Designing a minibinder against a carboxypeptidase regulatory-like domain-containing protein

The target was a carboxypeptidase regulatory-like domain-containing protein from Burkholderiales.

Target sequence: MAPNRRGIRGLAGAMLAAGLLLGSAAQAQSESALPTVQKSGAVEYLSGGIGLDESTAIKSASRHWPLSLVFSVQAAGKAEFASDVKLEIRDAKGAVVLETTASGPFLLAKLAPGSYSLRASLAGKTLDRKVQVKAGSSARVELVWPAGTNQGQS

Starting binder sequence: MRYLLILKDRILYVTLENGFLRVRDENGEIIYALYTNKDELGEKYKKAVYEVAKEYYGDENAKLVRVE

This is the structural model for those sequences.
């Protein structure tokens, strides 16, 4: 029996959805399951969370990262996590500071304090958000595409 | 696309429809769901499906079989 039969229920939002979640076992292994940190220009970031261990590790680490993003698509009944979101982040001057395709539904980015514009694209539909990154804190942003987002892609 | 994920003691049902990857247990309950933005089940997503068997049921020898 998966350890998660107890709390995996909330997977949609959590991992558990994807999911799943719950593992107090995760606390012992979150560091070892974290995706590799990458760079886009000077910005360090990571993305992943298709599997349970990785998603749990990302969630545990997220409180220590200036920016934490979660990507979902609204499906029948509830939102489901989404991967392969194309992400662009611009600073207050309009310069692109991060451009990548997220390899899973979660992305963490180490941005300097300041104001940023997020542009995220999935299946030809774009969501825009503004976010403020403050020293010593973590900004969490959830991006949810409306139902039917995937119809034009087929 | 439809697949069976065959574990030692059970079968899970895997579908990829309109970009939505879903794994269901034998009661029909969705136990894993991810929008992939793909119409084919690529290797990283097959790996994620195998990980469902490992993480939920402890089965590291599950087999994924396409059924059409």
């Amino acid at each position: 029996m998966a350890p998660n039969r107890r709390g995996i229920r909330g997977l949609a939002g959590a991992m558990l959805a994807a999911g799943l979640l719950l593992g107090s076992a995760a606390q012992a292994q979150s560091e070892s399951a974290l995706p590799t940190v990458q760079k886009s220009g000077a910005v360090e970031y990571l993305s992943g969370g298709i599997g349970l261990d990785e998603s749990t590790a990302i969630k545990s680490a997220s409180r220590h990262w200036p920016l934490s993003l979660v990507f979902s698509v609204q499906a029948a009944g509830k939102a489901e996590f989404a991967s392969d979101v194309k992400l662009e982040i611009r600073d207050a001057k309009g310069a692109v500071v991060l451009e990548t395709t997220a390899s899973g539904p979660f992305l963490l980015a180490k941005l300097a304090p300041g104001s940023y514009s997020l542009r995220a694209s999935l299946a030809g539909k774009t969501l825009d958000r503004k976010v403020q990154v403050k020293a010593g804190s973590s900004a969490r942003v959830e991006l949810v595409w409306p139902a039917g987002t995937n119809q034009g892609q087929s | 696309m439809r697949y069976l994920l065959i574990l030692k003691d059970r079968i899970l049902y895997v579908t990829l429809e309109n970009g939505f990857l879903r794994v269901r247990d034998e009661n029909g309950e969705i136990i894993y769901a991810l929008y992939t933005n793909k119409d084919e089940l690529g290797e990283k997503y097959k790996k994620a499906v195998y990980e469902v068997a490992k993480e939920y049921y402890g089965d590291e020898n599950a087999k994924l079989v396409r059924v059409e």

Binding was never measured, and every structure and outcome described here was computed.

The first candidate made two replacements in the binder: Gly19Thr, in a loop grazing target Asn150, and Leu34Asn, where a strand leucine rested against target Ile50, Phe81, Ala82 and Pro105. Predicted affinity decreased sharply from that of the starting design, which remained the baseline. No reliable binding pose emerged. A polar amide probably suited that greasy patch poorly, although the two effects could not be separated.

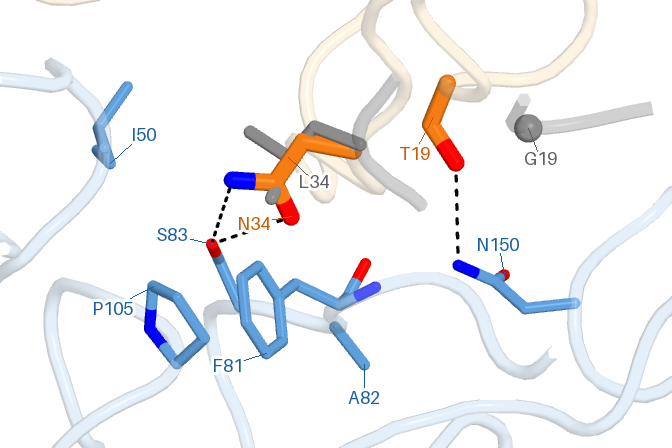
Leu34Asn and Gly19Thr, with old side chains gray, new ones orange, and target residues including Ile50, Phe81 and Asn150 blue. These views use one predicted model apiece and draw its polar contacts as dashes; the description keeps to bonds found in a majority of the models.

Asp39Glu lengthened a binder loop residue that had no lasting contact with the target. The prediction was essentially unchanged, so the baseline stayed. The glutamate kept the same charge and only brushed target Gln153, apparently too little to matter.

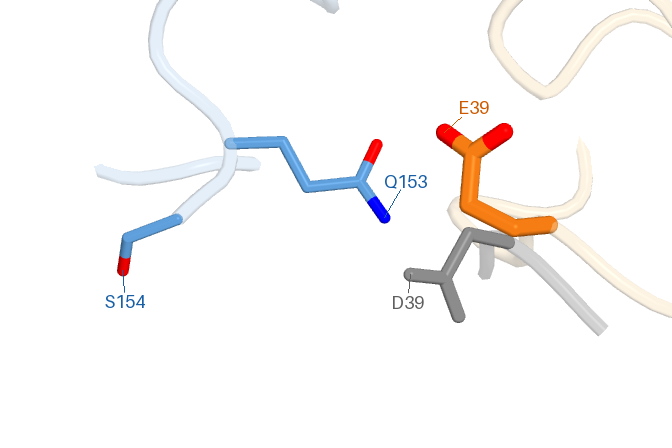
Asp39Glu with target Gln153 and Ser154.

In the same loop, Asn37Phe replaced a residue lying against target Leu122, and Lys38Ile one just reaching target Asp84. This candidate came out level and was set aside. The phenylalanine met target Ala123, the isoleucine found no steady partner, and binder Thr36 gained a hydrogen bond to target Asp84. Gains and losses may have cancelled.

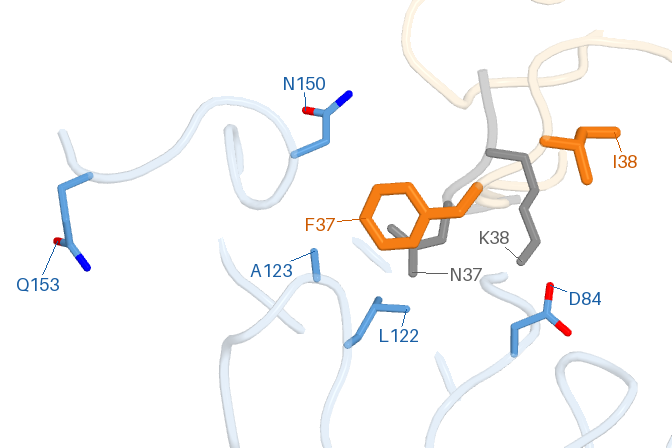
Asn37Phe and Lys38Ile with target Asp84, Leu122 and Ala123.

Tyr45Gly changed a binder helix residue that leaned on target Ile50 and hydrogen-bonded to target Ser83 and Asp84. The result was a poorer predicted binder, which could not be placed with confidence. Glycine has no side chain to supply those contacts, and it may also have loosened the helix.

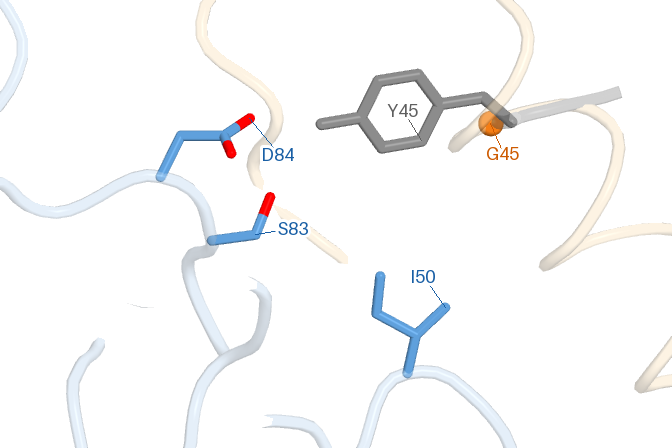
Tyr45Gly with target Ile50, Ser83 and Asp84.

Next, Gly19Tyr, near target Asn150, was paired with Tyr32Val, at a strand position that hydrogen-bonded to the backbone of target Ile50. The pair came out far behind in the prediction, without a dependable pose. Valine cannot make that side-chain bond, but putting a ring in place of a flexible loop glycine could also have been responsible.

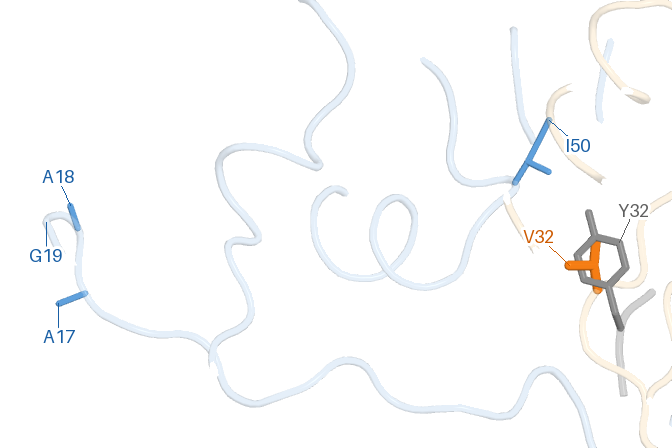
Tyr32Val with target Ala17, Ala18, Gly19 and Ile50.

Arg22Asn replaced a binder strand residue that formed a salt bridge with target Glu80. Predicted affinity decreased, and the arrangement of the complex became uncertain. A short, neutral asparagine presumably could not stand in for arginine's reach and positive charge.

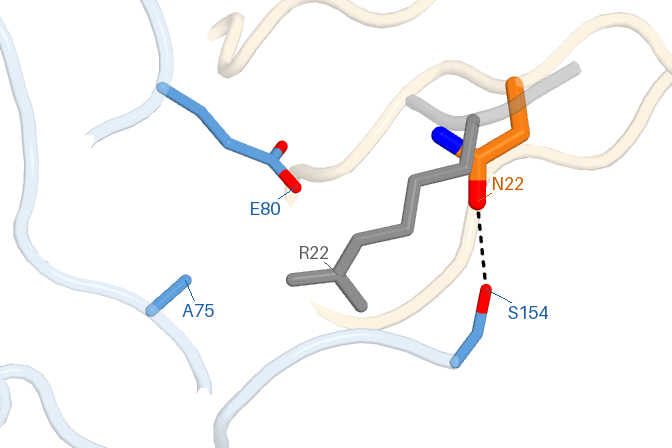
Arg22Asn with target Ala75, Glu80 and Ser154.

Ala33Gly removed a methyl group that projected from a binder strand onto target Glu80. Predicted affinity held steady, and the baseline was retained. The glycine grazed target Phe81, binder Phe20 lost contact with target Ala75, and binder Glu55 no longer sat near the like-charged target Asp53. Reduced repulsion may have offset the lost packing.

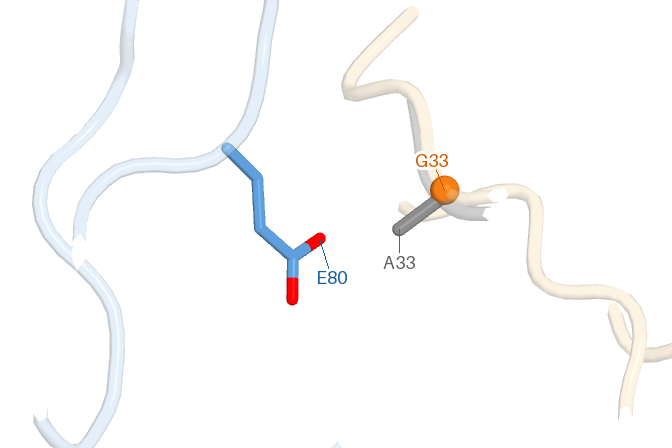
Ala33Gly with target Glu80.

Leu34Phe and Tyr35Lys altered neighbours on that strand. The leucine occupied the patch around target Ile50 and Phe81. The tyrosine touched target Val73, Ala82, Leu122 and Asn150, while its backbone paired with target Phe81 and Ser83. This was a much poorer predicted binder, with no trustworthy pose. Crowding by phenylalanine and a lysine charge among nonpolar groups were both plausible causes.

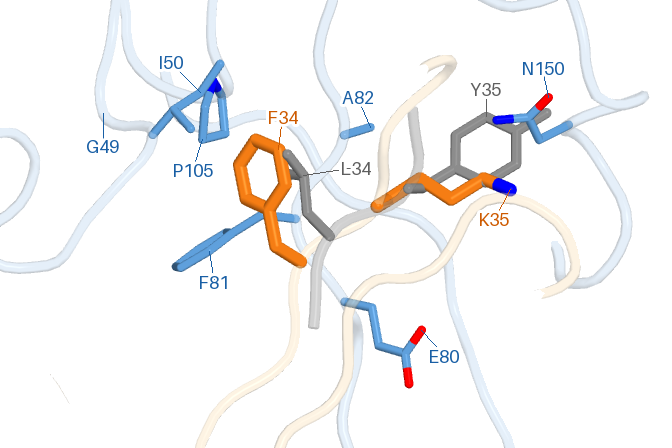
Tyr35Lys and Leu34Phe with target Ile50, Phe81, Ala82, Pro105 and Asn150.

Leu34Tyr changed only the leucine facing target Ile50, Phe81, Ala82 and Pro105. Predicted affinity fell steeply, and no convincing complex was modelled. A change at this position alone was therefore enough to do serious harm. The patch seemed to prefer a medium-sized nonpolar side chain, consistent with the asparagine and phenylalanine candidates.

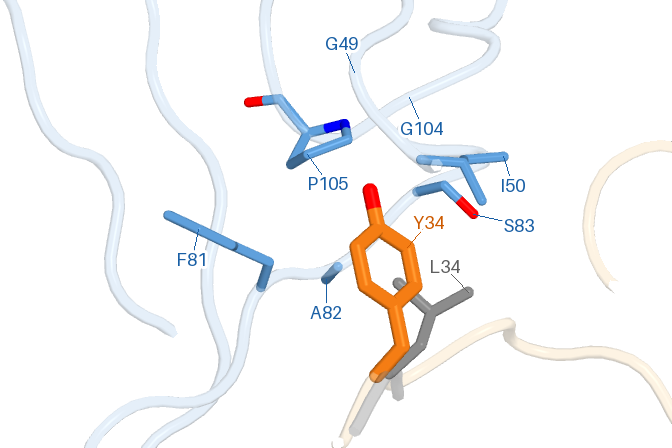
Leu34Tyr with target Ile50, Phe81, Ala82 and Pro105.

Asn37Asp, at the loop contact with target Leu122, came with Glu51Lys, at a helix position skimming target Gly51. The prediction barely moved, and neither was kept. The aspartate lay against target Ala123, the lysine formed a salt bridge with target Asp53, and binder Tyr45 settled against target Ser83. These contacts did not explain why nothing was gained.

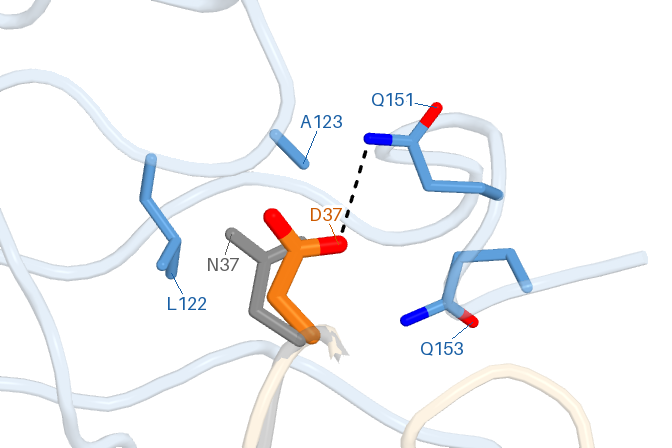
Asn37Asp with target Leu122, Ala123, Gln151 and Gln153.

Arg2Lys changed a strand residue with no stable target contact, while Glu55Tyr changed a helix residue that touched target Leu52 and sat near the negative charge of target Asp53. The candidate came out ahead in the prediction, and both replacements entered the baseline. In a shifted pose, the tyrosine packed against both target residues and hydrogen-bonded to the aspartate. Binder Glu51 also met that aspartate, and binder Tyr35 added a backbone hydrogen bond to target Ser83. Since the lysine still had no partner, exchanging a repelled charge for a ring was the likelier cause.

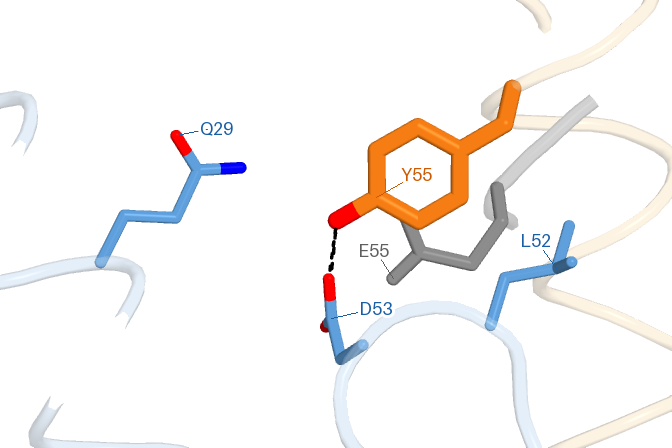
Glu55Tyr with target Gln29, Leu52 and Asp53.

Arg22Lys and Lys38Arg swapped positive residues that, in this baseline, formed salt bridges with target Glu80 and Asp84 respectively. Predicted affinity decreased. The binder moved, and although its Arg38 kept the bridge, its Lys22 scarcely reached target Glu80. Together with Arg22Asn, this suggested that position 22 needed arginine's length or shape as well as its charge.

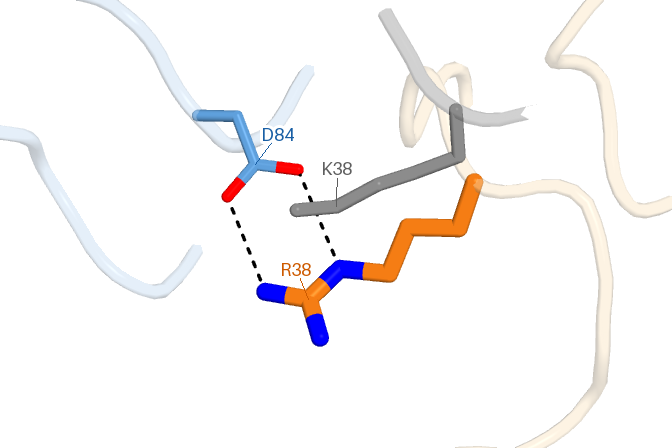
Lys38Arg with target Asp84.

Asn37Gln added a methylene group to a loop residue that by now had no consistent target contact. It gave a better predicted binder and joined the baseline. The glutamine hydrogen-bonded to the backbone of target Ser83, Asp84 and Ala123 and rested on target Leu122. Binder Glu51 gained contact with target Gly51, while binder Tyr35 lost its recently added bond. The longer amide probably reached backbone groups that asparagine, aspartate and phenylalanine had not engaged.

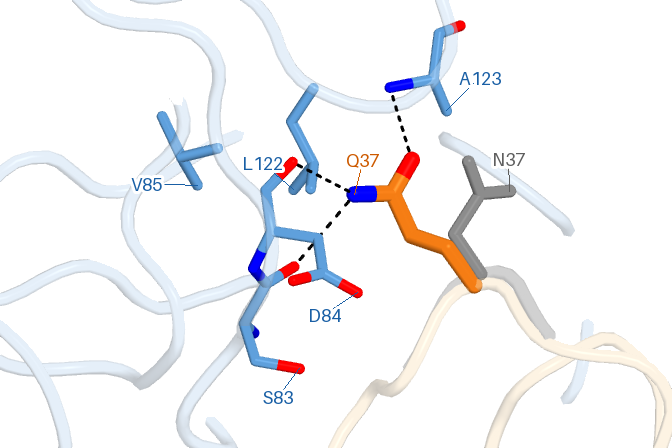
Asn37Gln with target Ser83, Asp84, Leu122 and Ala123.

Glu51Asp and Tyr56Asp both lay in the binder helix. The glutamate touched target Gly51 and hydrogen-bonded to the backbone of target Leu52 and Asp53, while the tyrosine leaned on that leucine. The candidate came out behind in the prediction. Those contacts disappeared, yet binder Asp51 stayed near target Asp53, so the likely cost was losing useful interactions while keeping the repulsion.

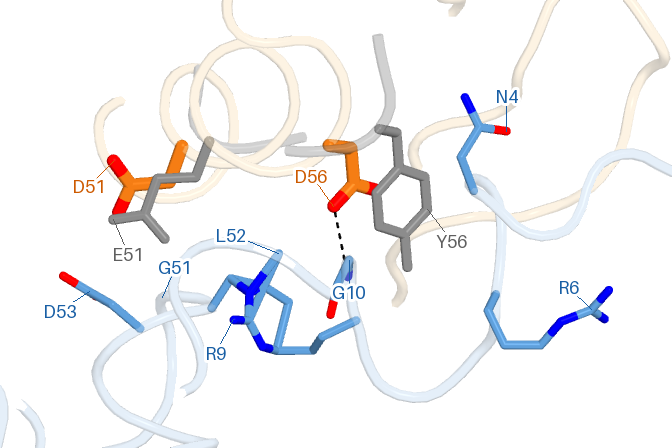
Tyr56Asp and Glu51Asp with target Gly51, Leu52 and Asp53.

Tyr32Phe removed the hydroxyl that bonded to the backbone of target Ile50, and Thr36Val changed a loop residue lightly touching target Ser83 and Asp84. Predicted affinity dropped greatly, leaving no credible pose. Both candidates lacking that hydroxyl had fared badly, which pointed to its importance, though neither tested it alone.

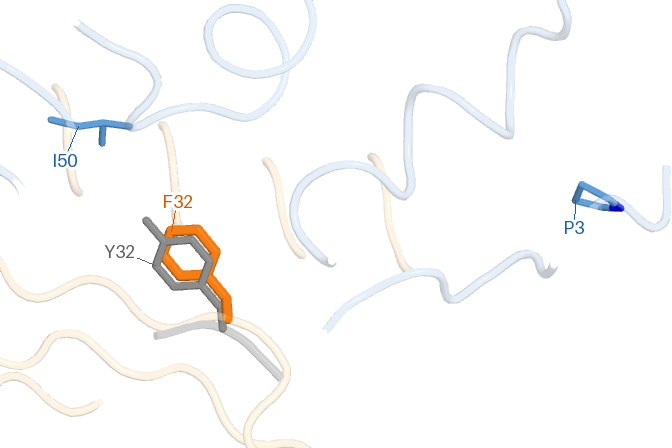
Tyr32Phe with target Pro3 and Ile50.

Ile30Val trimmed a loop residue grazing target Glu80, and Glu51Arg reversed the charge of the helix residue contacting target Gly51, Leu52 and Asp53. This made a poorer predicted binder. The valine had no steady contact, and the arginine formed a salt bridge with target Asp53. As the pose shifted, binder Tyr32 gained packing against target Ile50, but binder Lys38 lost its bridge to target Asp84. The new charge pair may not have repaid that loss and the loss of the glutamate's hydrogen bonds.

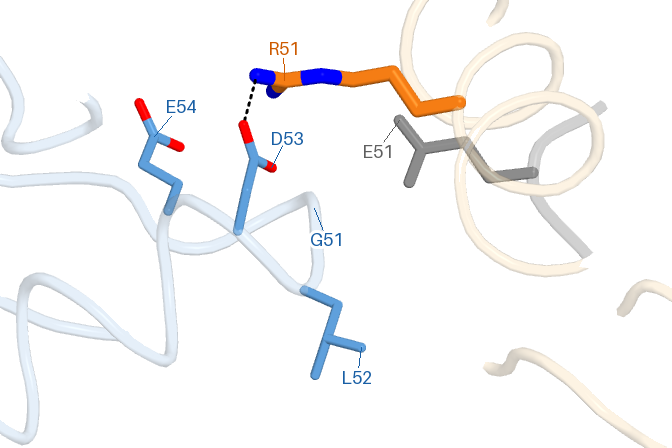
Glu51Arg with target Gly51, Leu52, Asp53 and Glu54.

Tyr35Leu replaced the strand residue lying against target Val73, Ala82, Leu122 and Asn150, and Thr36His its neighbour near target Ser83 and Asp84. The prediction put this candidate far behind. Both new residues kept the old contacts, and the leucine even added a backbone bond, so local contacts did not explain the result. The cost may have arisen elsewhere: binder Tyr32 switched its hydrogen bond from target Ile50 to Gly51, while binder Lys38 and Tyr45 lost their bonds to target Asp84 and Ser83 respectively.

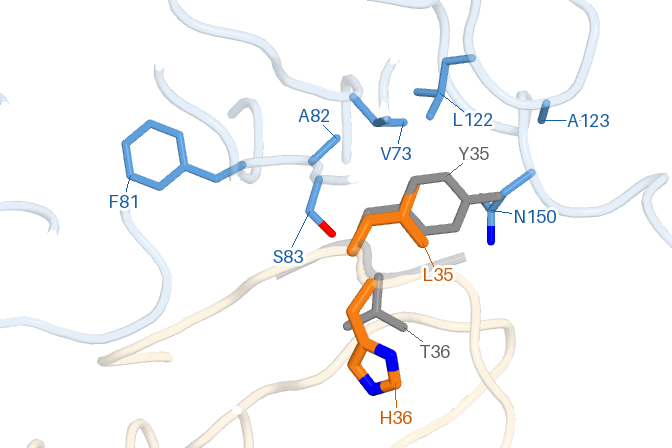
Tyr35Leu and Thr36His with target Val73, Ala82, Ser83, Leu122 and Asn150.

Ile30Val, beside target Glu80, was tried again with Tyr55Phe, at the helix residue resting on target Leu52 and Asp53. Predicted affinity increased, and both were kept. The valine again lacked a steady partner, the phenylalanine touched only target Leu52, and binder Tyr32 gained contact with that leucine too. This suggested that the ring at position 55 mattered more than the hydroxyl, although neither replacement was isolated.

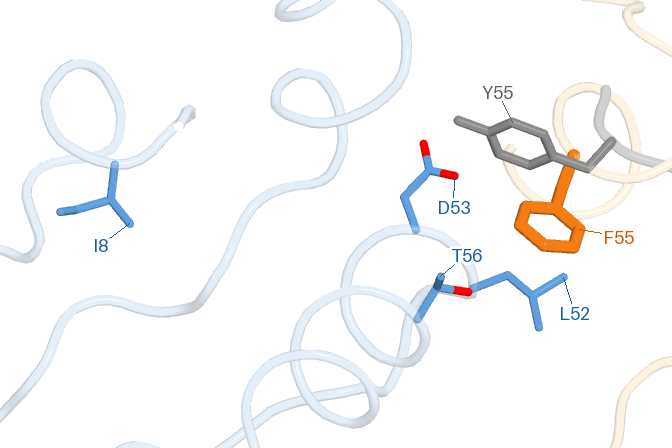
Tyr55Phe with target Leu52, Asp53 and Thr56.

The best design carried Arg2Lys, Ile30Val, Asn37Gln and Glu55Phe. It was a far better predicted binder than the starting design, with a confidently modelled interface.

Final binder sequence: MKYLLILKDRILYVTLENGFLRVRDENGEVIYALYTQKDELGEKYKKAVYEVAKFYYGDENAKLVRVE

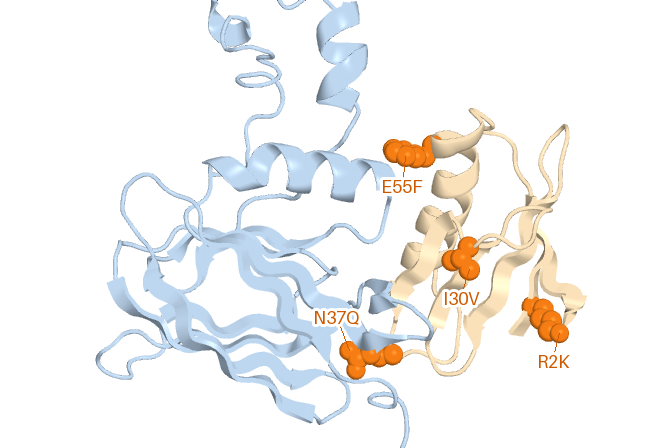
The final complex, with the target pale blue, the binder pale orange and side chains that differ from the start as orange spheres.

Overall, the predictions favored a binder strand paired with the backbone of target Phe81 and Ser83. On it, leucine at 34 fitted the patch around target Ile50 and Pro105, tyrosine at 35 covered target Val73 and Leu122, and tyrosine at 32 bonded to the backbone of target Ile50. Around that strand, they favored binder Arg22 opposite target Glu80, binder Tyr45 against target Ile50, Ser83 and Asp84, a glutamine at 37 reaching the target backbone, and an uncharged ring at 55 joining binder Tyr56 on target Leu52. The best design also kept binder Lys38 and Lys44 paired with target Asp84.

The predictions disfavored polar or bulkier residues at binder position 34, shorter ones at 22, and glycine at 45. Replacing the tyrosines at 32, 35 or 56 also looked costly, though that evidence came from paired replacements. Positive residues at 51 formed a salt bridge with target Asp53, but neither candidate carrying one improved predicted affinity.